# Residue replacements in a minibinder against a YbjN domain-containing protein

The target was a YbjN domain-containing protein from the Bacteroidota/Chlorobiota group.

Target sequence: MDIIKSLQKIADELGGSFTEYSNNNLIVTVPTSDGRFQGITTYILEHEGKKVLEIASRVCDADLPDINYKSLLEMNQDLTYSKIVIFDGYIQLASEVIVEHINEVILKDIVEEIGHTADTIEFKLTGKDVH

Starting binder sequence: NLIEEFFERLREGGNDPQAIIRALFDAIQRAREEGDEEDLDEFFDELSDRLDERVDEDDEAIQQAKQLLDVFEQAWRREKRRKERQ

The predicted pose of the binder on its target:
Amino acid sequence: MDIIKSLQKIADELGGSFTEYSNNNLIVTVPTSDGRFQGITTYILEHEGKKVLEIASRVCDADLPDINYKSLLEMNQDLTYSKIVIFDGYIQLASEVIVEHINEVILKDIVEEIGHTADTIEFKLTGKDVH
Amino acid sequence: NLIEEFFERLREGGNDPQAIIRALFDAIQRAREEGDEEDLDEFFDELSDRLDERVDEDDEAIQQAKQLLDVFEQAWRREKRRKERQ
Repeated sequence: MDIIKSLQKIADELGGSFTEYSNNNLIVTVPTSDGRFQGITTYILEHEGKKVLEIASRVCDADLPDINYKSLLEMNQDLTYSKIVIFDGYIQLASEVIVEHINEVILKDIVEEIGHTADTIEFKLTGKDVH
Repeated sequence: NLIEEFFERLREGGNDPQAIIRALFDAIQRAREEGDEEDLDEFFDELSDRLDERVDEDDEAIQQAKQLLDVFEQAWRREKRRKERQ
């Protein structure tokens, strides 16, 4: 699978954008329900001789008051490809995949799941009913 | 300069998310080409400060530009951290 071509195609199909920040460092945006968009960073690296794709989207500062961490953990049960974690002081969605074990259909599903889930978390944290 | 040109494009593009992304990417790419990629901290800090100066209004384009700048900065810092660990 050509990751750059696949992410470009996925961004186009989802109505977002694709930006190659550098050769292994790619950014996808996907539209959200409020007419804005969610940024998703991807990074290509090698681990034990295999190409790995790290996919992440930062949601909010992990130290914001009144974050219901239990609810976030419960949301993880509904996720297929990604996980809600605390990383580098932020609540973020993350997925790590071995590139040769997936295809473009699965990659699109991961991107969609992260974009949708990030939107859902932001709604819960702000208390806004944007639907 | 790069930052002044970015704000001109932001004003011309309005609240169009694709225009904001293009303006940010072009500014960052020119900063990378004209400066030392490892020293982009100063560019990100200055652009962030300039966006903060304009946040007094409920301007969605400014708010989205701040959010997107954070995404680009994350991408840059991830690459920088991985190079330092190698």

Every structure and every effect on binding described here was predicted by computation, not measured.

## Design 1: I21->L

Binder I21, in helix 2, only grazed target S17, T19 and T29. The leucine variant was predicted to associate about as readily as the starting binder, which remained the reference for comparison.

L21 brushed target S17 and T29, while binder E79 lost a hydrogen bond to target N25. Reshaping a hydrophobic side chain with so little contact probably mattered little.

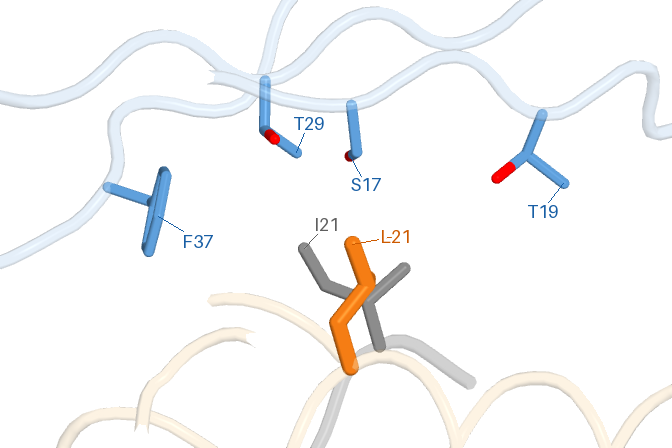
I21->L near target S17, T19 and T29, with the old side chain gray, the new one orange and target residues blue. In every panel, a dashed line is a polar contact in that particular model; the text counts only contacts that most of the models share.

## Design 2: Q67->K

Binder Q67, in helix 4, lay in light contact with target R36 and F37. With lysine there, recognition of the target was predicted to improve, and this design became the reference.

K67 formed a salt bridge with target E122, and binder D70 gained packing against target R58. A long, positively charged side chain may have helped by engaging a surface that glutamine hardly used.

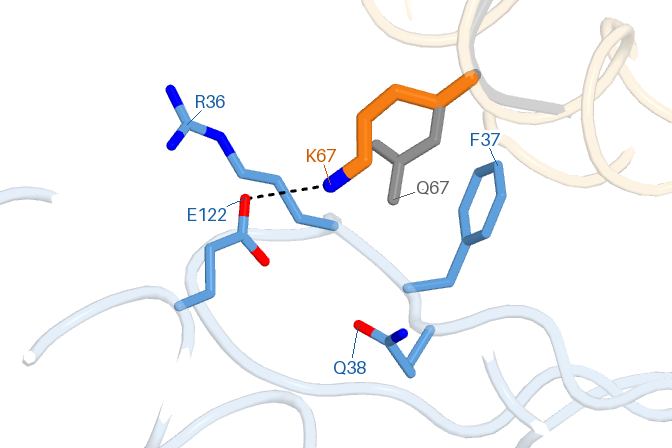
Q67->K with target R36, F37 and E122.

## Design 3: K67->E/A75->I

Binder K67 paired with target E122. Farther along helix 4, A75 rested on target Y21 and I27, with a backbone hydrogen bond to N25. The predicted outcome was a loss of affinity, so the reference stood.

E67 paired with target R36 instead, and I75 contacted target Y21, N25, I27 and T41. Binder R78 lost its salt bridge to target E54. The bulkier isoleucine may have disturbed its surroundings, although the two replacements were not separated.

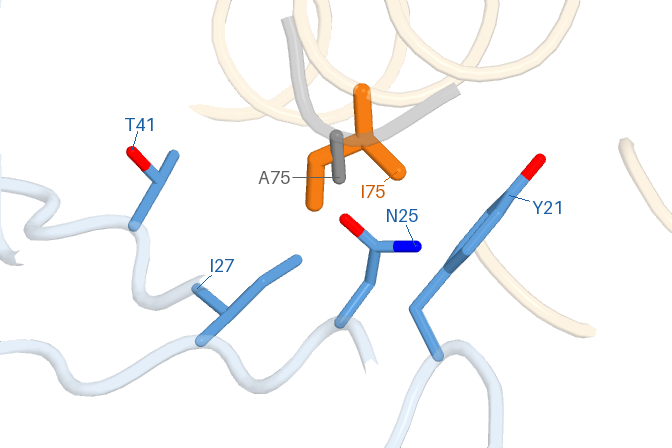
A75->I among target Y21, N25, I27 and T41.

## Design 4: K67->Y

Tyrosine replaced the binder lysine that paired with target E122. The modelled complex was about equally stable, and K67 was retained.

Y67 lay against target Q38 and G39, hydrogen bonding to the former and to the backbone of the latter. Binder D70, V71 and A75 each lost some packing. Gains and losses apparently balanced, suggesting that the salt bridge was not the only useful arrangement here.

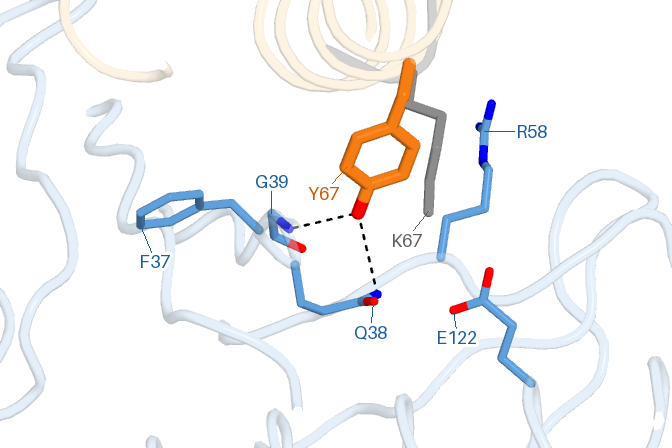
K67->Y beside target Q38, G39 and E122.

## Design 5: K67->E/R82->L

Binder K67 paired with target E122, while R82, late in helix 4, leaned on target Y43. The variant was expected to associate about as readily as the reference and was not kept.

E67 only skimmed target R36, and L82 settled against target L45. Either the lysine's charge was dispensable or the new hydrophobic contact offset its loss. This cast more suspicion on A75->I in design 3.

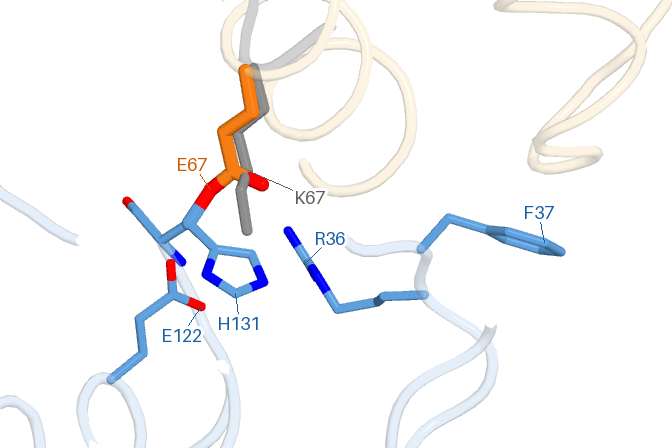
K67->E near target R36, F37 and E122.

## Design 6: E60->K/V71->E

In binder helix 4, E60 made a salt bridge with target R36, and V71 sat against target I27 and G39. Predicted recognition deteriorated, and both replacements were dropped.

K60 hydrogen bonded to the target backbone at D34, and E71 did so at R58. E71 also touched target G39 and T41 but left I27, and binder D70 lost its salt bridge to target R58. The new polar contacts perhaps could not repay the cost of placing a charge where valine had covered a nonpolar surface, though E60->K may have contributed.

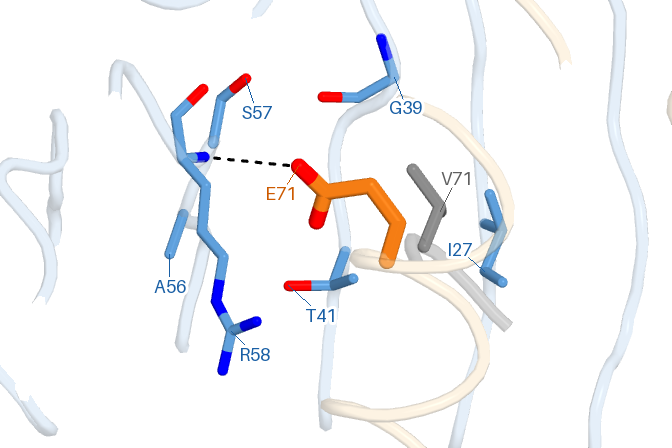
V71->E with target I27, G39, T41 and R58.

## Design 7: E60->D/A75->V

Binder E60 paired with target R36, and binder A75 lay on target Y21 and I27. The prediction was essentially no change in affinity, leaving the reference in place.

The shorter D60 scarcely reached target R36. V75 added packing against target N25 and T41, while binder R78 exchanged its salt bridge with target E54 for a hydrogen bond to N25. Modest extra bulk at position 75 seemed tolerable in this pairing.

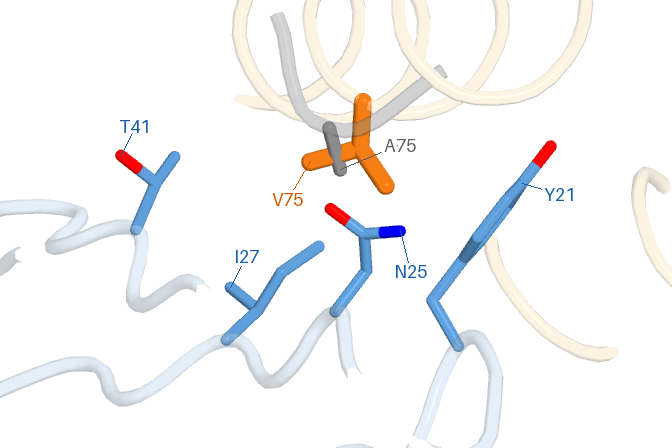
A75->V among target Y21, N25, I27 and T41.

## Design 8: R22->N/R82->H

Binder R22, in helix 2, had no consistent target partner, whereas binder R82 rested on target Y43. Following both replacements, the modelled complex was more stable, and it became the reference.

N22 likewise found no partner. H82 stayed on target Y43 and added a hydrogen bond to E54, while binder R81 gained packing against target F87. Histidine's compact, polar ring plausibly suited this mixed aromatic and acidic patch, but an indirect contribution from N22 could not be excluded.

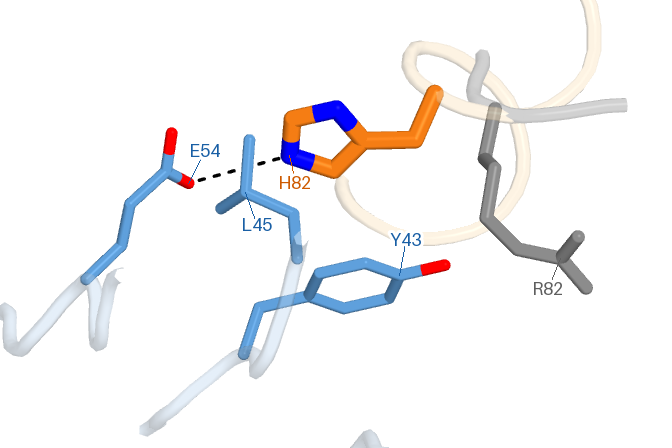
R82->H beside target Y43, L45 and E54.

## Design 9: L68->F/E79->I

In binder helix 4, L68 touched target F37, and E79 hydrogen bonded to target S22. The variant was predicted to associate far less readily than the reference and was discarded.

F68 contacted target T29 and F37. I79 lay against target Y21 without the bond to S22, and binder H82 lost its bond to target E54. Losing these polar links may have outweighed the extra hydrophobic contact, or the larger F68 may have fitted poorly.

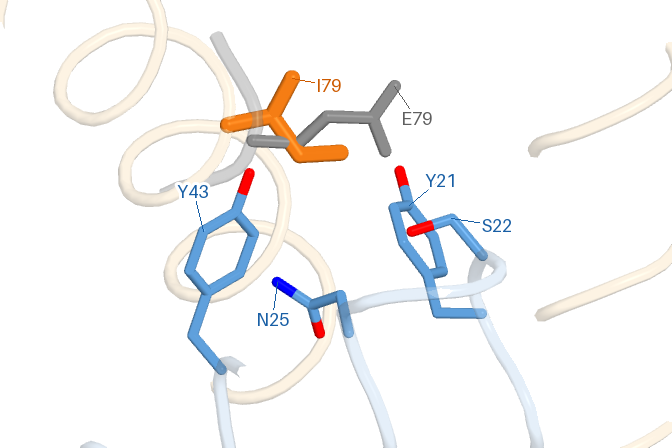
E79->I near target Y21, S22 and N25.

## Design 10: P17->V/W76->F

In the reference, P17 of helix 2 made no lasting target contact, and W76 of helix 4 lay against target Y21. Computed recognition improved, so both replacements entered the reference.

V17 reached target F37, F76 kept the contact with target Y21, and binder R32 gained a hydrogen bond to that tyrosine. Valine may have supplied useful hydrophobic packing, or the smaller ring may have let R32 settle; neither replacement was tested alone.

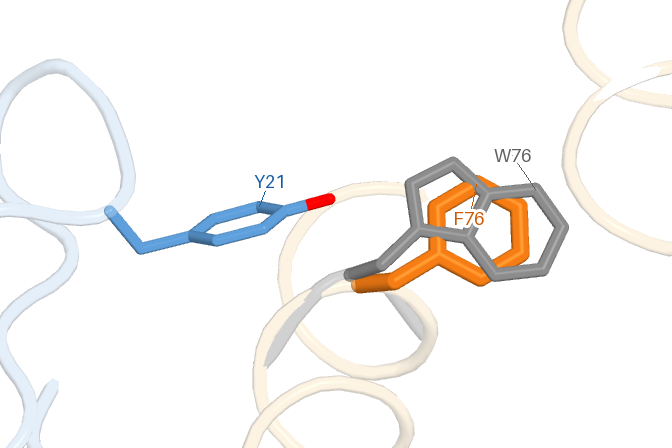
W76->F beside target Y21.

## Design 11: A75->L

Leucine replaced binder A75, whose methyl group rested on target Y21 and I27. The predicted outcome was a large loss of affinity, and alanine stayed.

L75 touched target Y21, N25, I27 and T41, but its binder neighbors suffered. F72 came away from target T19, F76 from target Y21, and R78 lost its hydrogen bond to the target T41 backbone. Leucine probably wedged the helix away from the target's strands, gaining contacts for itself at the interface's expense.

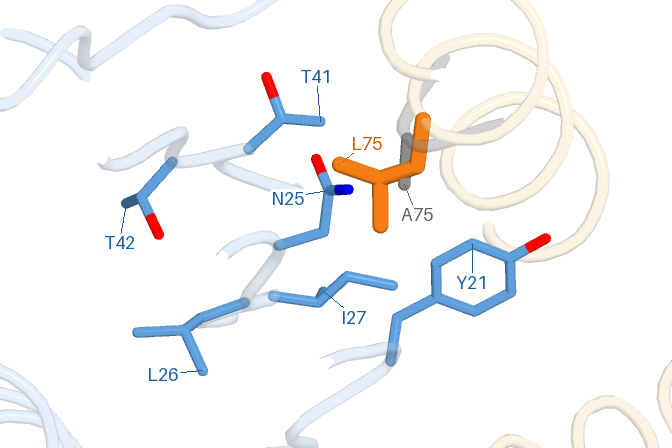
A75->L among target Y21, N25, I27 and T41.

## Design 12: F76->A

This replacement removed the ring that binder F76 held against target Y21. The complex was predicted to be about equally stable, and the reference kept F76.

A76 still touched target Y21, and binder I28 gained contact with it, although binder R32 lost its hydrogen bond there. An aromatic side chain thus appeared unnecessary at position 76.

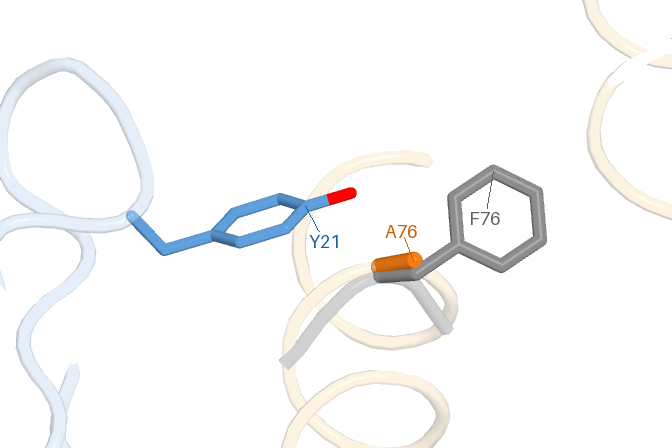
F76->A beside target Y21.

## Design 13: D70->G/F72->L

In binder helix 4, D70 formed a salt bridge with target R58, and F72 spanned target T19, Y21 and I27. The variant was expected to associate less readily than the reference and was set aside.

G70 hardly met target R58, and L72 no longer reached target T19. Either loss could have mattered, as could glycine's tendency to destabilize helices.

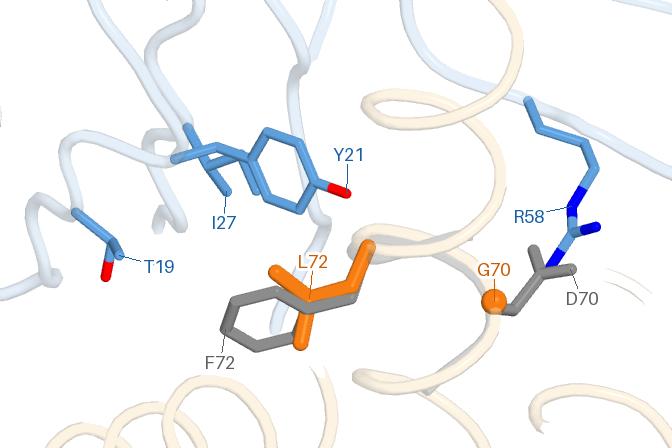
D70->G/F72->L with target T19, Y21, I27 and R58.

## Design 14: Q63->H/Q74->E

Also in binder helix 4, Q63 lacked a regular target contact, while Q74 lay against target R58. Predicted recognition was essentially unaltered, and neither replacement was carried forward.

H63 remained unengaged. E74 added a salt bridge to target R58, plus packing and a hydrogen bond with T41. These contacts did not explain the neutral result; the cost of stripping water from a carboxylate may have offset them.

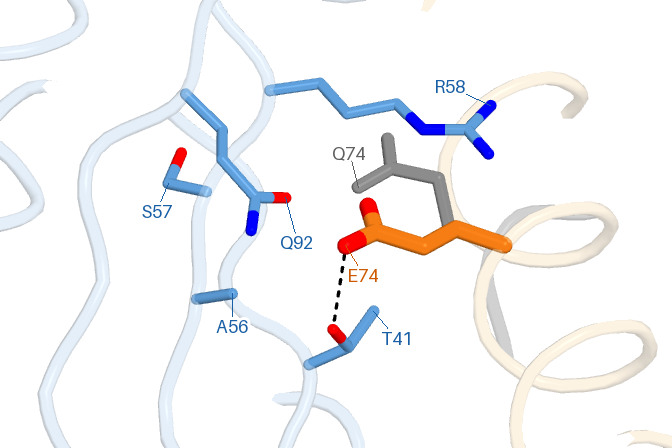
Q74->E near target T41 and R58.

## Design 15: F25->L/E79->S

Binder F25, in helix 2, covered target T19 and Y21, and binder E79 hydrogen bonded to target S22. A loss of affinity was predicted, so the reference held.

L25 retained only target T19, and S79 merely grazed target N25 and Y43. Binder R81 also lost its salt bridge to target D88. As in design 9, losing E79 accompanied a setback, which suggested a role for its reach and polarity without isolating it.

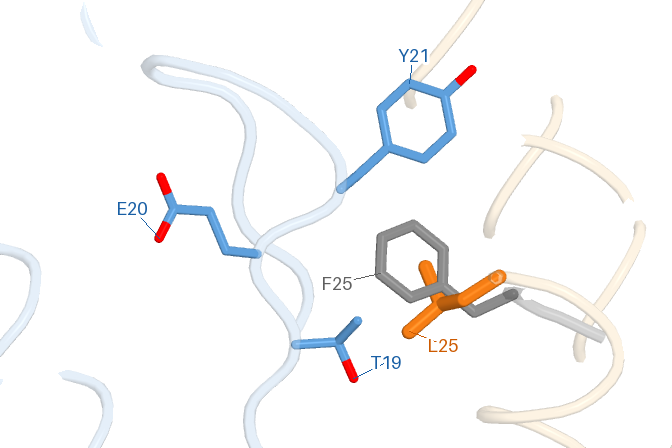
F25->L beside target T19, E20 and Y21.

## Design 16: K67->L/A75->L

In this reference, binder K67 lay against target F37 and hydrogen bonded to its backbone, while binder A75 still sat on target Y21 and I27. With both leucines, the modelled complex was far less stable, and the design was dropped.

L67 kept the packing but not the hydrogen bond. L75 again extended to target N25 and T41 as binder F72 left target T19, and binder R78 lost its salt bridge to target E54. Given design 11, crowding at position 75 was probably the main cause.

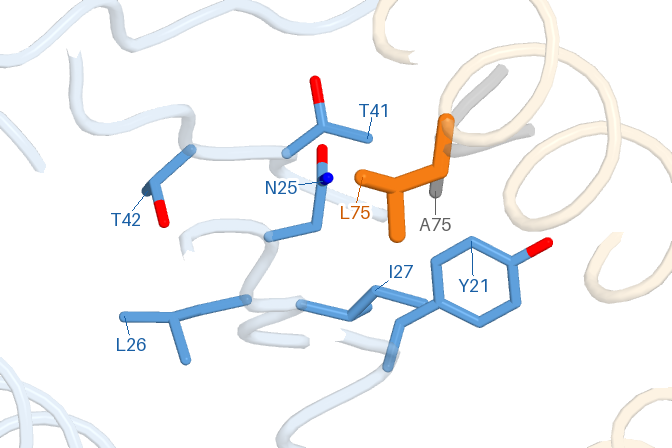
A75->L with target Y21, N25, I27 and T41.

## The resulting binder

Design 10 was the best overall, carrying P17->V/R22->N/Q67->K/W76->F/R82->H. It was predicted to bind far better than the starting binder, and its interface was modelled with confidence.

Final sequence: NLIEEFFERLREGGNDVQAIINALFDAIQRAREEGDEEDLDEFFDELSDRLDERVDEDDEAIQQAKKLLDVFEQAFRREKRHKERQ

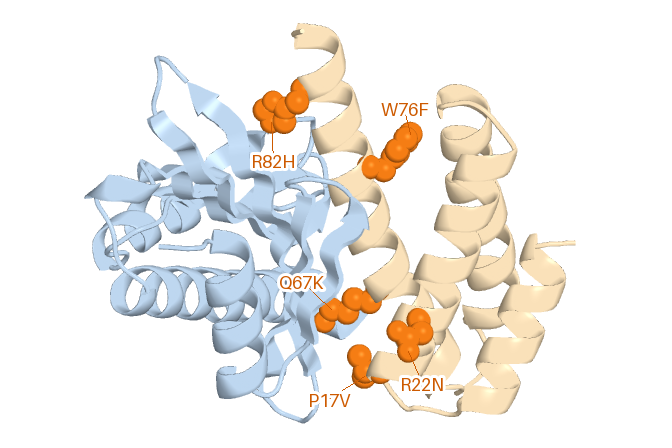
The final complex, with the target pale blue, the binder pale orange and side chains that differ from the start as orange spheres.

## What this target wants from a binder

The predictions favored helix 4 lying close against the target's strands. Hydrophobic binder residues V71, F72 and A75, joined by F25 from helix 2, covered target T19, Y21 and I27. Position 75 was best kept small, whereas 76 accepted phenylalanine or alanine. Binder V17, Q64, K67 and L68 gathered around target F37, with tyrosine serving about as well as lysine at 67.

Around this core, the favored design used polar side chains: binder D70 met target R58, E79 met target S22, R81 met target D88, R32 met target Y21, and R78 and H82 met target E54.

The predictions argued most clearly against leucine at 75. Paired replacements also cautioned against isoleucine there, a charge at 71, removing D70 or E79, and shrinking F25 or F72. Extra contacts at one position were seldom enough when they came at the expense of established ones nearby.